Nanobody variants against a PaaI family thioesterase

A phenylalanine followed by four consecutive prolines is the landmark of this site on a PaaI family thioesterase from a Paracoccaceae bacterium. Around it lie helical hydrophobic side chains and, toward the N-terminus, an extended stretch carrying charged residues. Nothing was tested at the bench: the structures and all changes in binding are model predictions.

Target sequence: MEQGAGSVYSHNKEVPEMTGLEIIQGMQKGQFPPPPIAELLNFSLQSVTKGRVVFKGTPTWKCTNPMGTVHGGWYGTILDSTMACSVITELPPGKQFTTLEFKVNLIRPIPLNFEVFAEGKVIHLGNTTAVAEANIHDSKGKVYALGTSTGVIFSPRI

Starting nanobody: EVQLVESGGGTVQPGGSLRLSCEVSGTDFGRTTSGWDRQAPGKQRELVATILYNGDIKYADSVKGRFAISRDKDKNTVYLEMNNLKPEDTAVYYCDVRGLDWVFFPPIRSWGQGTQVTVSS

This is the structural model for those sequences.
């Protein structure tokens, strides 16, 4: 009779049978840590539903370009994270998403220490590819940036 | 590679107490959710207690008030204090951790070999 799986030490592991939505909700509920880049760049999840994710963020002086304005990379990173998480919420257990391409249109400068929201949604969900879009806006609805993203849906190997 | 080593199991009389320990290595323990499951003969594996990444604690209804989960991040160890043990608590107890890697990998759940707890007269 085989006990303990017949492997050497700590081979008892599995990919949980969680949907992408449950995984992102788990992050929101504190079951999983946030992505480290979100902590570094001062943005976090605000809301999560299937196909739609909102991050909130407040860029600080460490996020500035040489001209003293918010770096375009800050906009890009929050939009990329928002779009990727939006796609992930649509995925069945065992599937993941990785970005192949995203584009950012910078519209208005975000003031330092000013809270904004990146709202993403899935535009197309295929068997192997997905397309998402997002925008950055403030609490009054003023738009600071737009983004689109295309990526690949795959089954990771353990 | 994540490794989990459970200890502290044994045989006790009803009403007795045991303290289980689980030492975790090969992962950043401070960034995990950890806990204990159990499986009795002929029954499905069930959740006993969990400490979430954010520190929130959850217990199965069957053990509330009798069991206490805790962790020591400096020692990479999660504990289960089991008090007022009943024959129904007889099972193999498994320590587990769950981590999320945002690069390309789904969350990974890992568990140990388990430690036997037997409650009998």
């Amino acid at each position: 009779m085989e006990q303990g799986a017949g492997s050497v030490y700590s081979h008892n592991k599995e990919v949980p049978e969680m949907t992408g939505l449950e995984i992102i909700q788990g992050m929101q509920k504190g079951q999983f840590p946030p992505p480290p880049i979100a902590e570094l760049l001062n943005f976090s999840l605000q809301s999560v539903t299937k196909g739609r994710v909102v991050f909130k963020g407040t860029p600080t002086w460490k996020c500035t370009n040489p001209m003293g304005t918010v770096h375009g990379g800050w906009y890009g990173t929050i939009l990329d994270s928002t779009m990727a998480c939006s796609v992930i919420t649509e995925l069945p257990p065992g599937k993941q998403f990785t970005t192949l391409e995203f584009k950012v249109n910078l519209i208005r400068p975000i003031p330092l220490n000013f809270e904004v929201f990146a709202e993403g949604k899935v535009i197309h969900l295929g068997n192997t590819t997905a397309v998402a879009e997002a925008n950055i806006h403030d609490s009054k609805g003023k738009v600071y940036a737009l983004g689109t993203s295309t990526g690949v849906i795959f089954s990771p190997r353990i | 590679e994540v490794q989990l080593v459970e200890s502290g199991g044994g045989t006790v009389q009803p009403g007795g107490s045991l303290r289980l320990s689980c030492e975790v290595s090969g992962t950043d323990f401070g960034r995990t959710t950890s806990g204990w499951d159990r499986q009795a003969p002929g029954k499905q594996r069930e959740l006993v207690a969990t400490i979430l990444y954010n520190g929130d604690i959850k217990y199965a209804d069957s053990v509330k008030g009798r069991f206490a989960i805790s962790r020591d991040k400096d020692k990479n160890t999660v504990y289960l204090e089991m008090n007022n043990l009943k024959p129904e608590d007889t099972a193999v107890y498994y320590c587990d951790v769950r981590g999320l890697d945002w690069v390309f990998f789904p969350p990974i759940r890992s568990w140990g070999q388990g430690t036997q707890v037997t409650v009998s007269s």

Numbering is sequential along each chain, with no antibody scheme applied. In the starting complex, the binder's CDR1 and CDR2 met target residues G30 to P34, CDR3 reached target I23, M27 and F32, and binder R109 and W111 paired their backbones with target E14 and N12. Each variant was built on and compared with the best design up to that point, called the parent sequence.

Variant 1. L52F replaced a CDR2 leucine that rested against target Q31. It came out ahead in the prediction and became the parent sequence. The phenylalanine kept the same partner, while binder Y53 lost a backbone hydrogen bond to target G30. The contacts do not explain the gain, though a flat ring may cover the glutamine better.

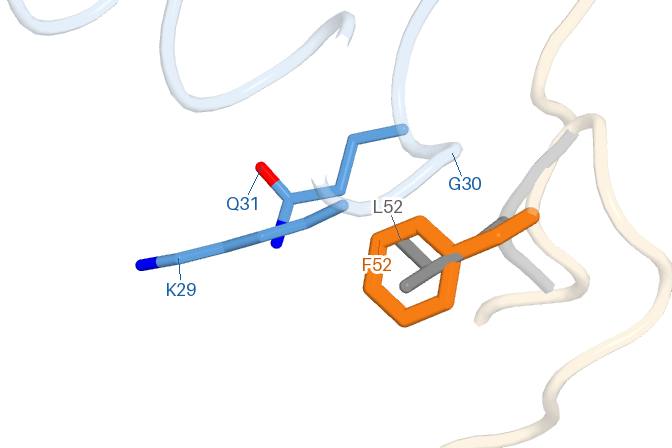
L52F beside target K29, G30 and Q31, with the old side chain gray, the new one orange and target residues blue. Throughout, dashed lines are the polar contacts of just the one model drawn; the text goes by what most predictions agree on, which may be fewer bonds.

Variant 2. R31V and I108A were made together. In CDR1, R31 had touched target P33, hydrogen-bonded to the P34 backbone and formed a salt bridge with E39; in CDR3, I108 had lain against target K13 and I158. Predicted binding was sharply reduced, and the model could not place the binder reliably. Both substitutions shortened a contacting side chain, so either could have been responsible.

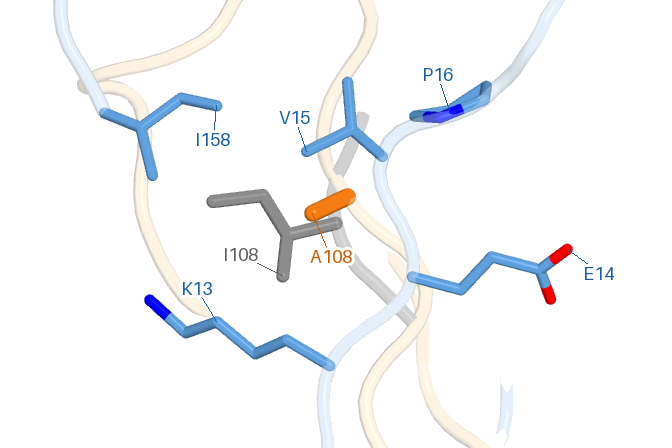
I108A with target K13 to P16 and I158.

Variant 3. F104R exchanged a CDR3 phenylalanine that contacted target A84 and I88. Predicted binding was essentially unchanged, so the parent sequence stayed. The arginine sat near the like charge of target K13. That neither this nor losing the ring carried a clear cost suggested a tolerant position.

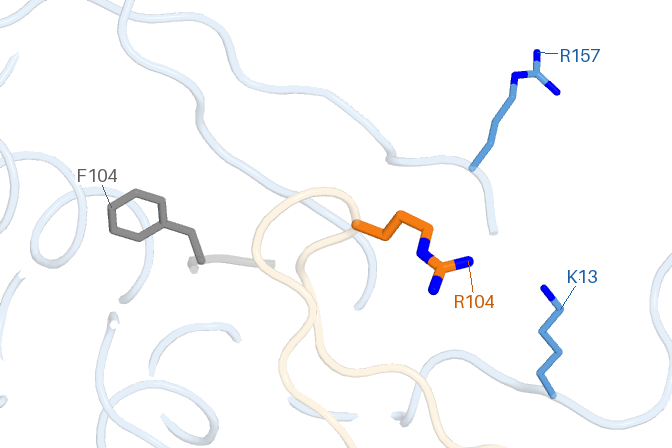
F104R near target K13 and R157, with the old binder laid onto the new pose.

Variant 4. Y53H altered the CDR2 tyrosine that spanned target G30, F32, P33 and P34. This variant fell behind in the prediction. Histidine retained only P33, and a new contact between binder F105 and target I24 did not compensate. Prolines stack well against aromatic faces, and the smaller, more polar ring probably covered too little of this surface.

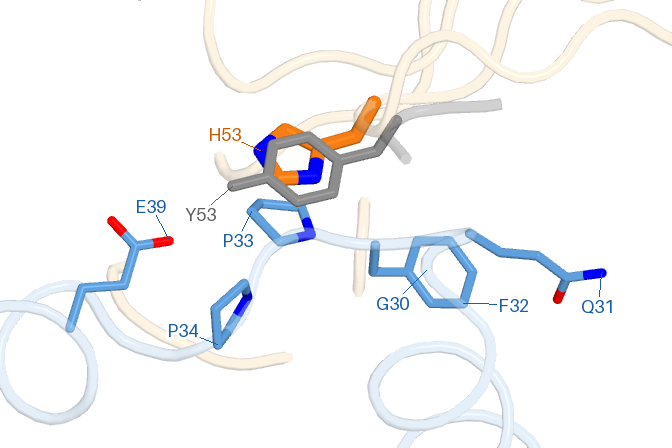
Y53H with target G30 to P34 and E39.

Variant 5. F52Y added a hydroxyl to the binder ring lying on target Q31. The model rated it about level with the parent sequence, which was retained. Tyrosine made the same contact, and its hydroxyl apparently found nothing useful to do.

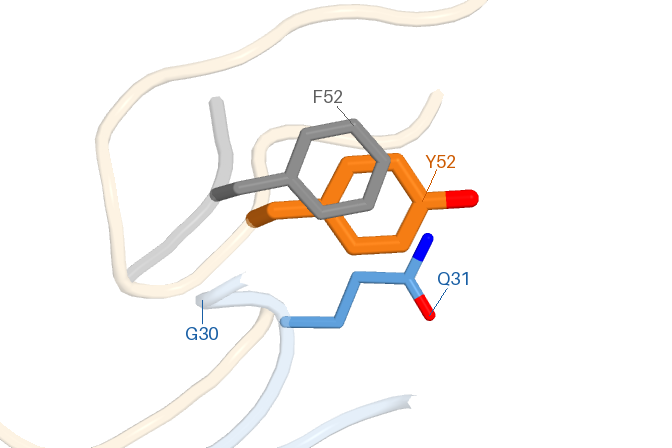
F52Y beside target G30 and Q31.

Variant 6. F104D and F105L removed adjacent CDR3 rings, the first touching target A84 and I88, the second I23 and I88. Predicted binding hardly moved, and neither was kept. D104 had no lasting partner, while the L105 backbone hydrogen-bonded to target Q96. Binder W102 gained target C85 and binder Y53 lost its packing against G30, so gains and losses may have balanced.

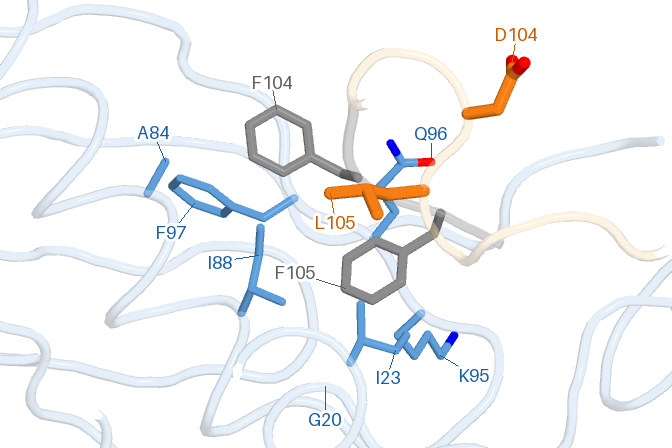
F104D and F105L among target residues including I23, A84, I88 and Q96.

Variant 7. F104Q put a neutral amide in place of the binder ring that met target A84 and I88. The variant was about as likely to bind as the parent sequence, by the model, and was set aside. Glutamine only grazed target Q96 and I158. Binder P106 picked up target G94, and binder W111 lost a hydrogen bond to N12. Again the ring seemed dispensable.

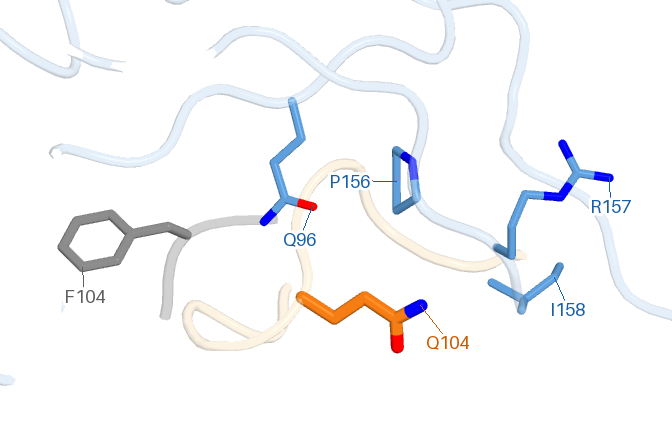
F104Q near target Q96 and P156 to I158, with the old binder laid onto the new pose.

Variant 8. F105L was paired with S110K. Binder F105 had contacted target I23 and I88, and S110 had brushed N12 and K13. The pair was predicted to weaken binding. L105 again made a backbone hydrogen bond to target Q96, and K110 found no stable partner. The binder moved, separating its I108 from target K13 and its R109 from E14. Since F105L had been tolerated in variant 6, a lysine introduced near target K13 was the likelier cause, though it was not tested alone.

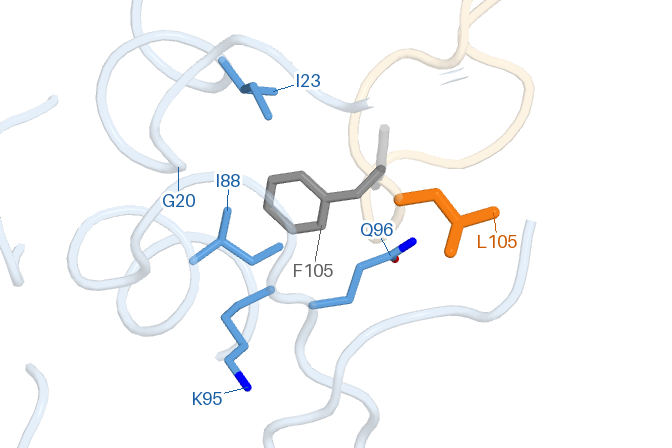
F105L with target G20, I23, I88, K95 and Q96.

Variant 9. F52L and Y53W changed the CDR2 rings that lay on target Q31 and across G30 and F32 to P34, respectively. Predicted binding was reduced. L52 merely skimmed target G30. W53 held F32 to P34 and hydrogen-bonded to the G30 and F32 backbones, but binder N54 lost its hold on K29 and G30. Undoing variant 1 could account for the decline, although the tryptophan may also have displaced its neighbor.

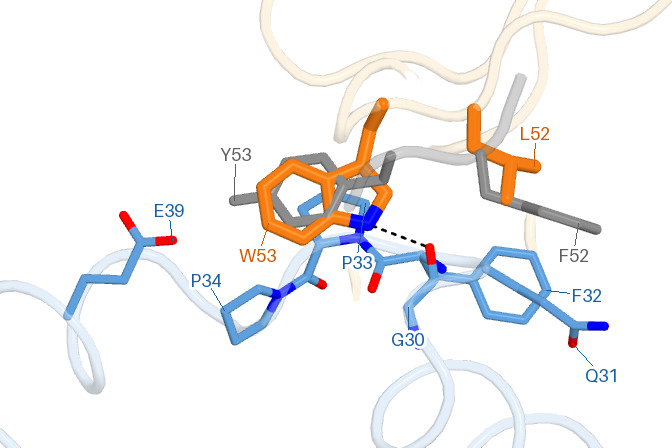
F52L and Y53W with target G30 to P34 and E39.

Variant 10. F104N replaced the binder ring against target A84 and I88 with a short polar side chain. The prediction showed no real difference, and the parent sequence stood. The N104 backbone hydrogen-bonded to target Q96, while binder Y53 stopped packing against G30. Such a bond needs no particular side chain, in keeping with this position's apparent indifference.

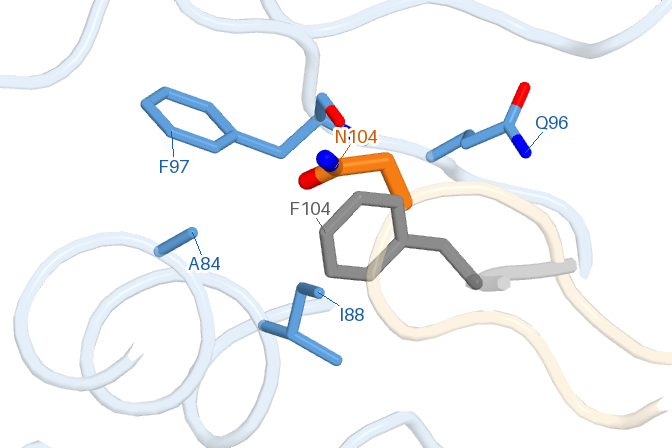
F104N with target A84, I88, Q96 and F97.

Variant 11. F52W and P106R changed the CDR2 ring on target Q31 and a CDR3 proline on target V15. The variant came out far ahead in the prediction and became the parent sequence. W52 spread across target K29, G30 and Q31, and R106 kept V15. Binder Y53 regained its backbone bond to G30, and binder L100 and F105 reached I23 and I24, although P107 left F32. The broader indole plausibly covered more of the target, and removing a proline may have let CDR3 resettle; the two effects could not be separated.

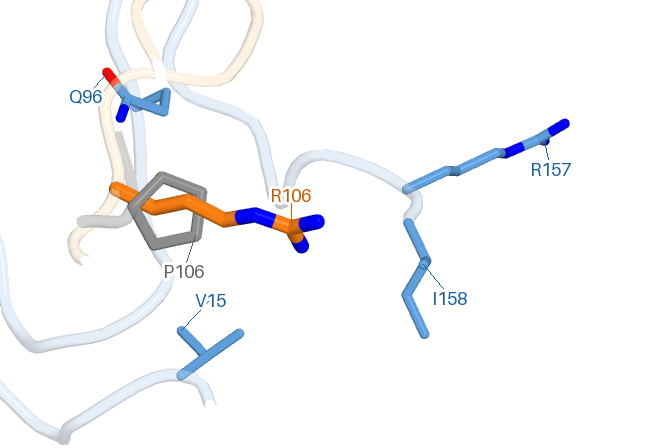
P106R with target V15, Q96, R157 and I158.

Variant 12. R98L, F104R, F105I and P107A were combined in CDR3. R98 had lacked a consistent partner, F104 had touched target P156 to I158, and F105 had covered I23, I24, M27, I88 and Q96; both phenylalanines had backbone bonds to Q96. P107 had met target P16, M18 and I23. Predicted binding improved, and all four were carried forward. L98 and A107 both lay against target F32, I105 kept I88 and Q96, and R104 sat loosely by K95 and Q96. Binder V103 now bonded to Q96 through its backbone, and W102 traded target P34 and P36 for I24. Nonpolar cover around F32 was a plausible reason, but no substitution could be credited alone.

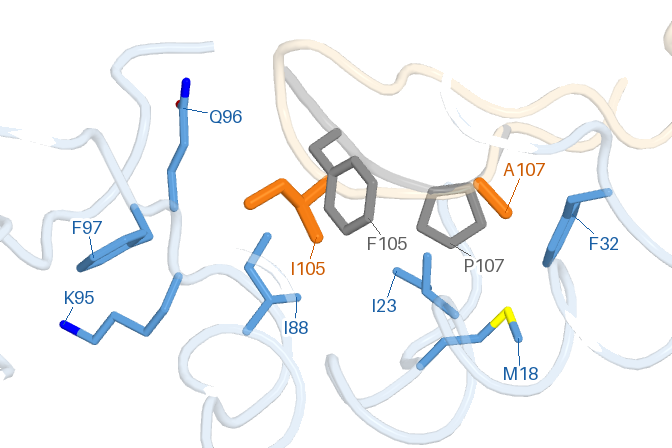
F105I and P107A among target residues including I23, F32, I88 and Q96.

Variant 13. R31I, L98M, L100I and R109N came together. Binder R31 had touched target P33 and paired with E39, L98 had met F32, and L100 had covered I23, M27 and F32. R109 had held target E14 by both backbone and salt bridge. By the model, this variant was much less likely to bind, and no dependable complex emerged. Losing two salt bridges at once may have been decisive, though both leucine changes could also have disturbed the hydrophobic patch.

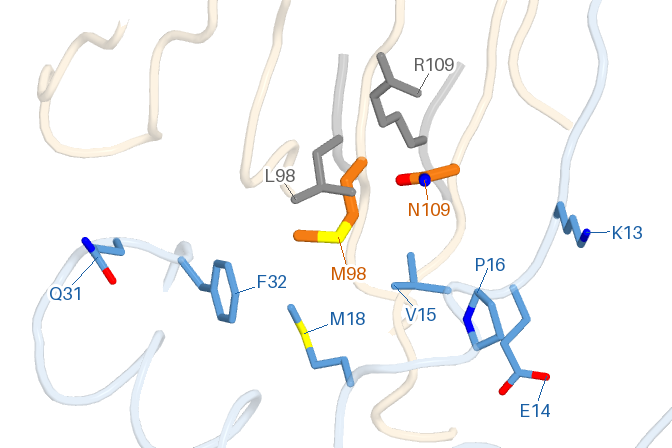
R109N and L98M with target residues including E14, Q31 and F32.

Variant 14. D56T and R109L replaced a CDR2 aspartate at the fringe of target K29 and the arginine paired with target E14. The variant finished behind in the prediction. T56 made no persistent contact, and L109 paired its backbone with target K13 instead. Binder R106 left V15 to take over the E14 salt bridge, and binder W111 lost its backbone bond to N12. This suggested that R109 helped keep the chains in register, though D56T may have contributed.

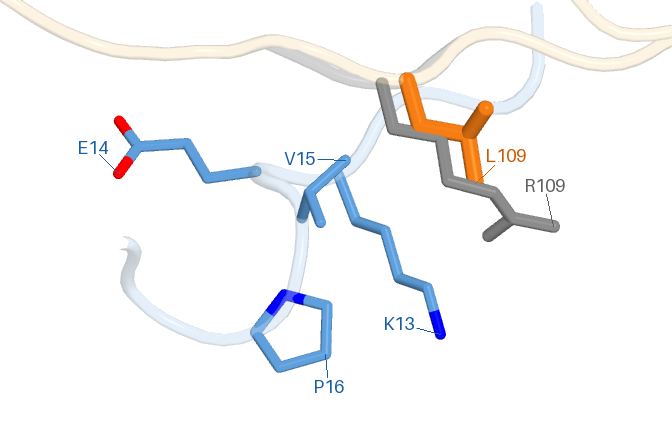
R109L with target K13 to P16.

Variant 15. A107D placed a carboxylate where the binder's alanine touched target F32. It was predicted to weaken binding greatly. The aspartate lay against target P16 and M18 and hydrogen-bonded to the E17 and M18 backbones. The whole binder shifted, breaking the salt bridge from its R31 to target E39 and contacts from its W52 and Y53 to G30. A charge was probably too costly to bury beside F32, and the new hydrogen bonds did not repay the rearrangement.

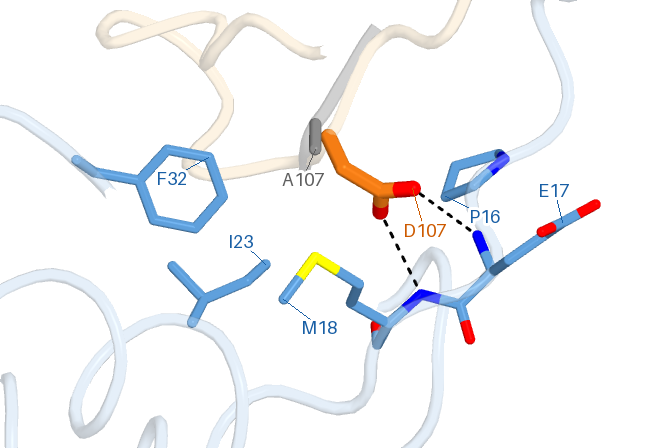
A107D with target P16 to M18, I23 and F32.

Variant 16. R31K and V103T were both conservative. Binder R31 had contacted target P33 and E39, and the V103 backbone had bonded to Q96. Predicted binding declined. T103 preserved its bond, but K31 kept only P33, without the salt bridge. Binder Y53 also lost target P34 and its backbone bond to G30, and W102 lost I24. Arginine's reach may matter as well as its charge, although the threonine's share was unknown.

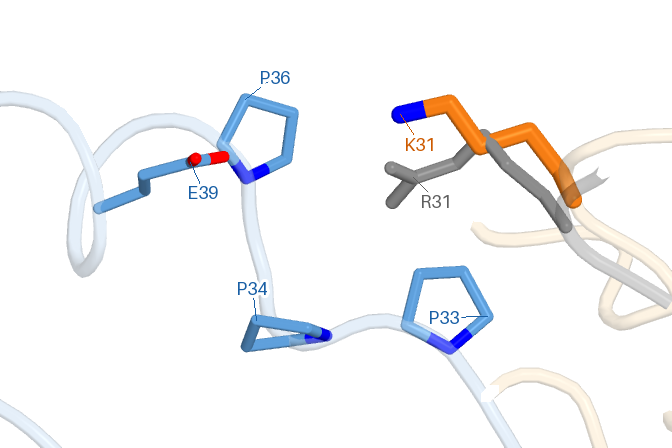
R31K with target P33, P34, P36 and E39.

Variant 17. R31M, Y53L, I105L and R106L were introduced together. Binder R31 had engaged target P33 and E39, Y53 had spanned G30 and F32 to P34, I105 had met I88 and Q96, and R106 had touched V15. The model judged this variant less likely to bind. M31 kept P33 but could form no salt bridge, and L53 fell short of P34. L105 and L106 added target I23 and I158, while binder L100 lost M27. The extra nonpolar contacts apparently failed to offset the losses around the prolines.

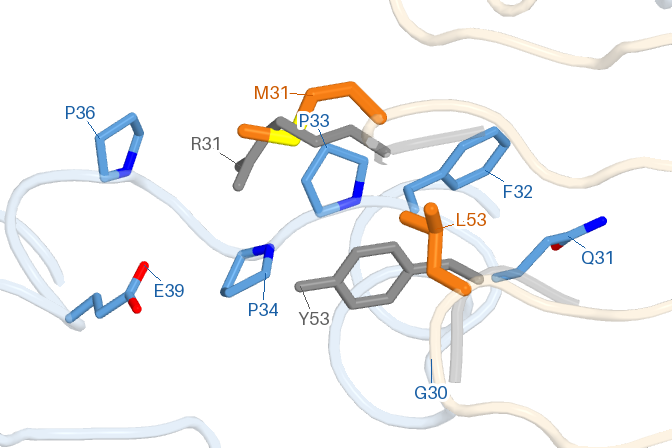
Y53L and R31M with target G30 to P34, P36 and E39.

The best design overall was variant 12, carrying L52W, R98L, F104R, F105I, P106R and P107A. It came out far ahead of the starting nanobody in the prediction, with a confidently modelled interface.

Final sequence: EVQLVESGGGTVQPGGSLRLSCEVSGTDFGRTTSGWDRQAPGKQRELVATIWYNGDIKYADSVKGRFAISRDKDKNTVYLEMNNLKPEDTAVYYCDVLGLDWVRIRAIRSWGQGTQVTVSS

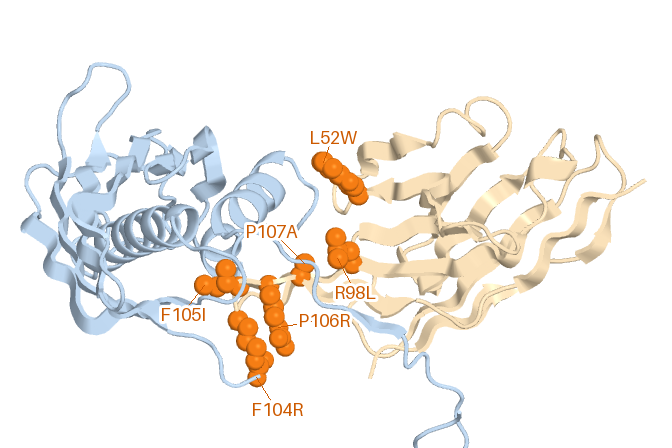
The final complex, with the target pale blue, the binder pale orange and side chains that differ from the start shown as orange spheres.

Against this target, the predictions favored aromatic cover over residues K29 to P34. Binder position 52 did better with a ring than with leucine, and tryptophan featured in the largest gain. Tyrosine suited position 53, against target F32 and the prolines, with binder T33 and N54 hydrogen-bonding to the nearby target backbone. The hydrophobic patch of target I23, I24, M27, F32 and I88 was best served by nonpolar CDR3 side chains: L98, L100, W102, I105 and A107.

At the edges, the predictions favored arginine at binder positions 31 and 109, opposite target E39 and E14, along with backbone pairing from binder R109 and W111 to target E14 and N12. Every variant that replaced either arginine fell behind, though always alongside other substitutions. Binder position 104 tolerated varied side chains. The clearest things to avoid were aspartate at binder position 107 and a smaller ring at 53, with lysine at 110 a less certain liability.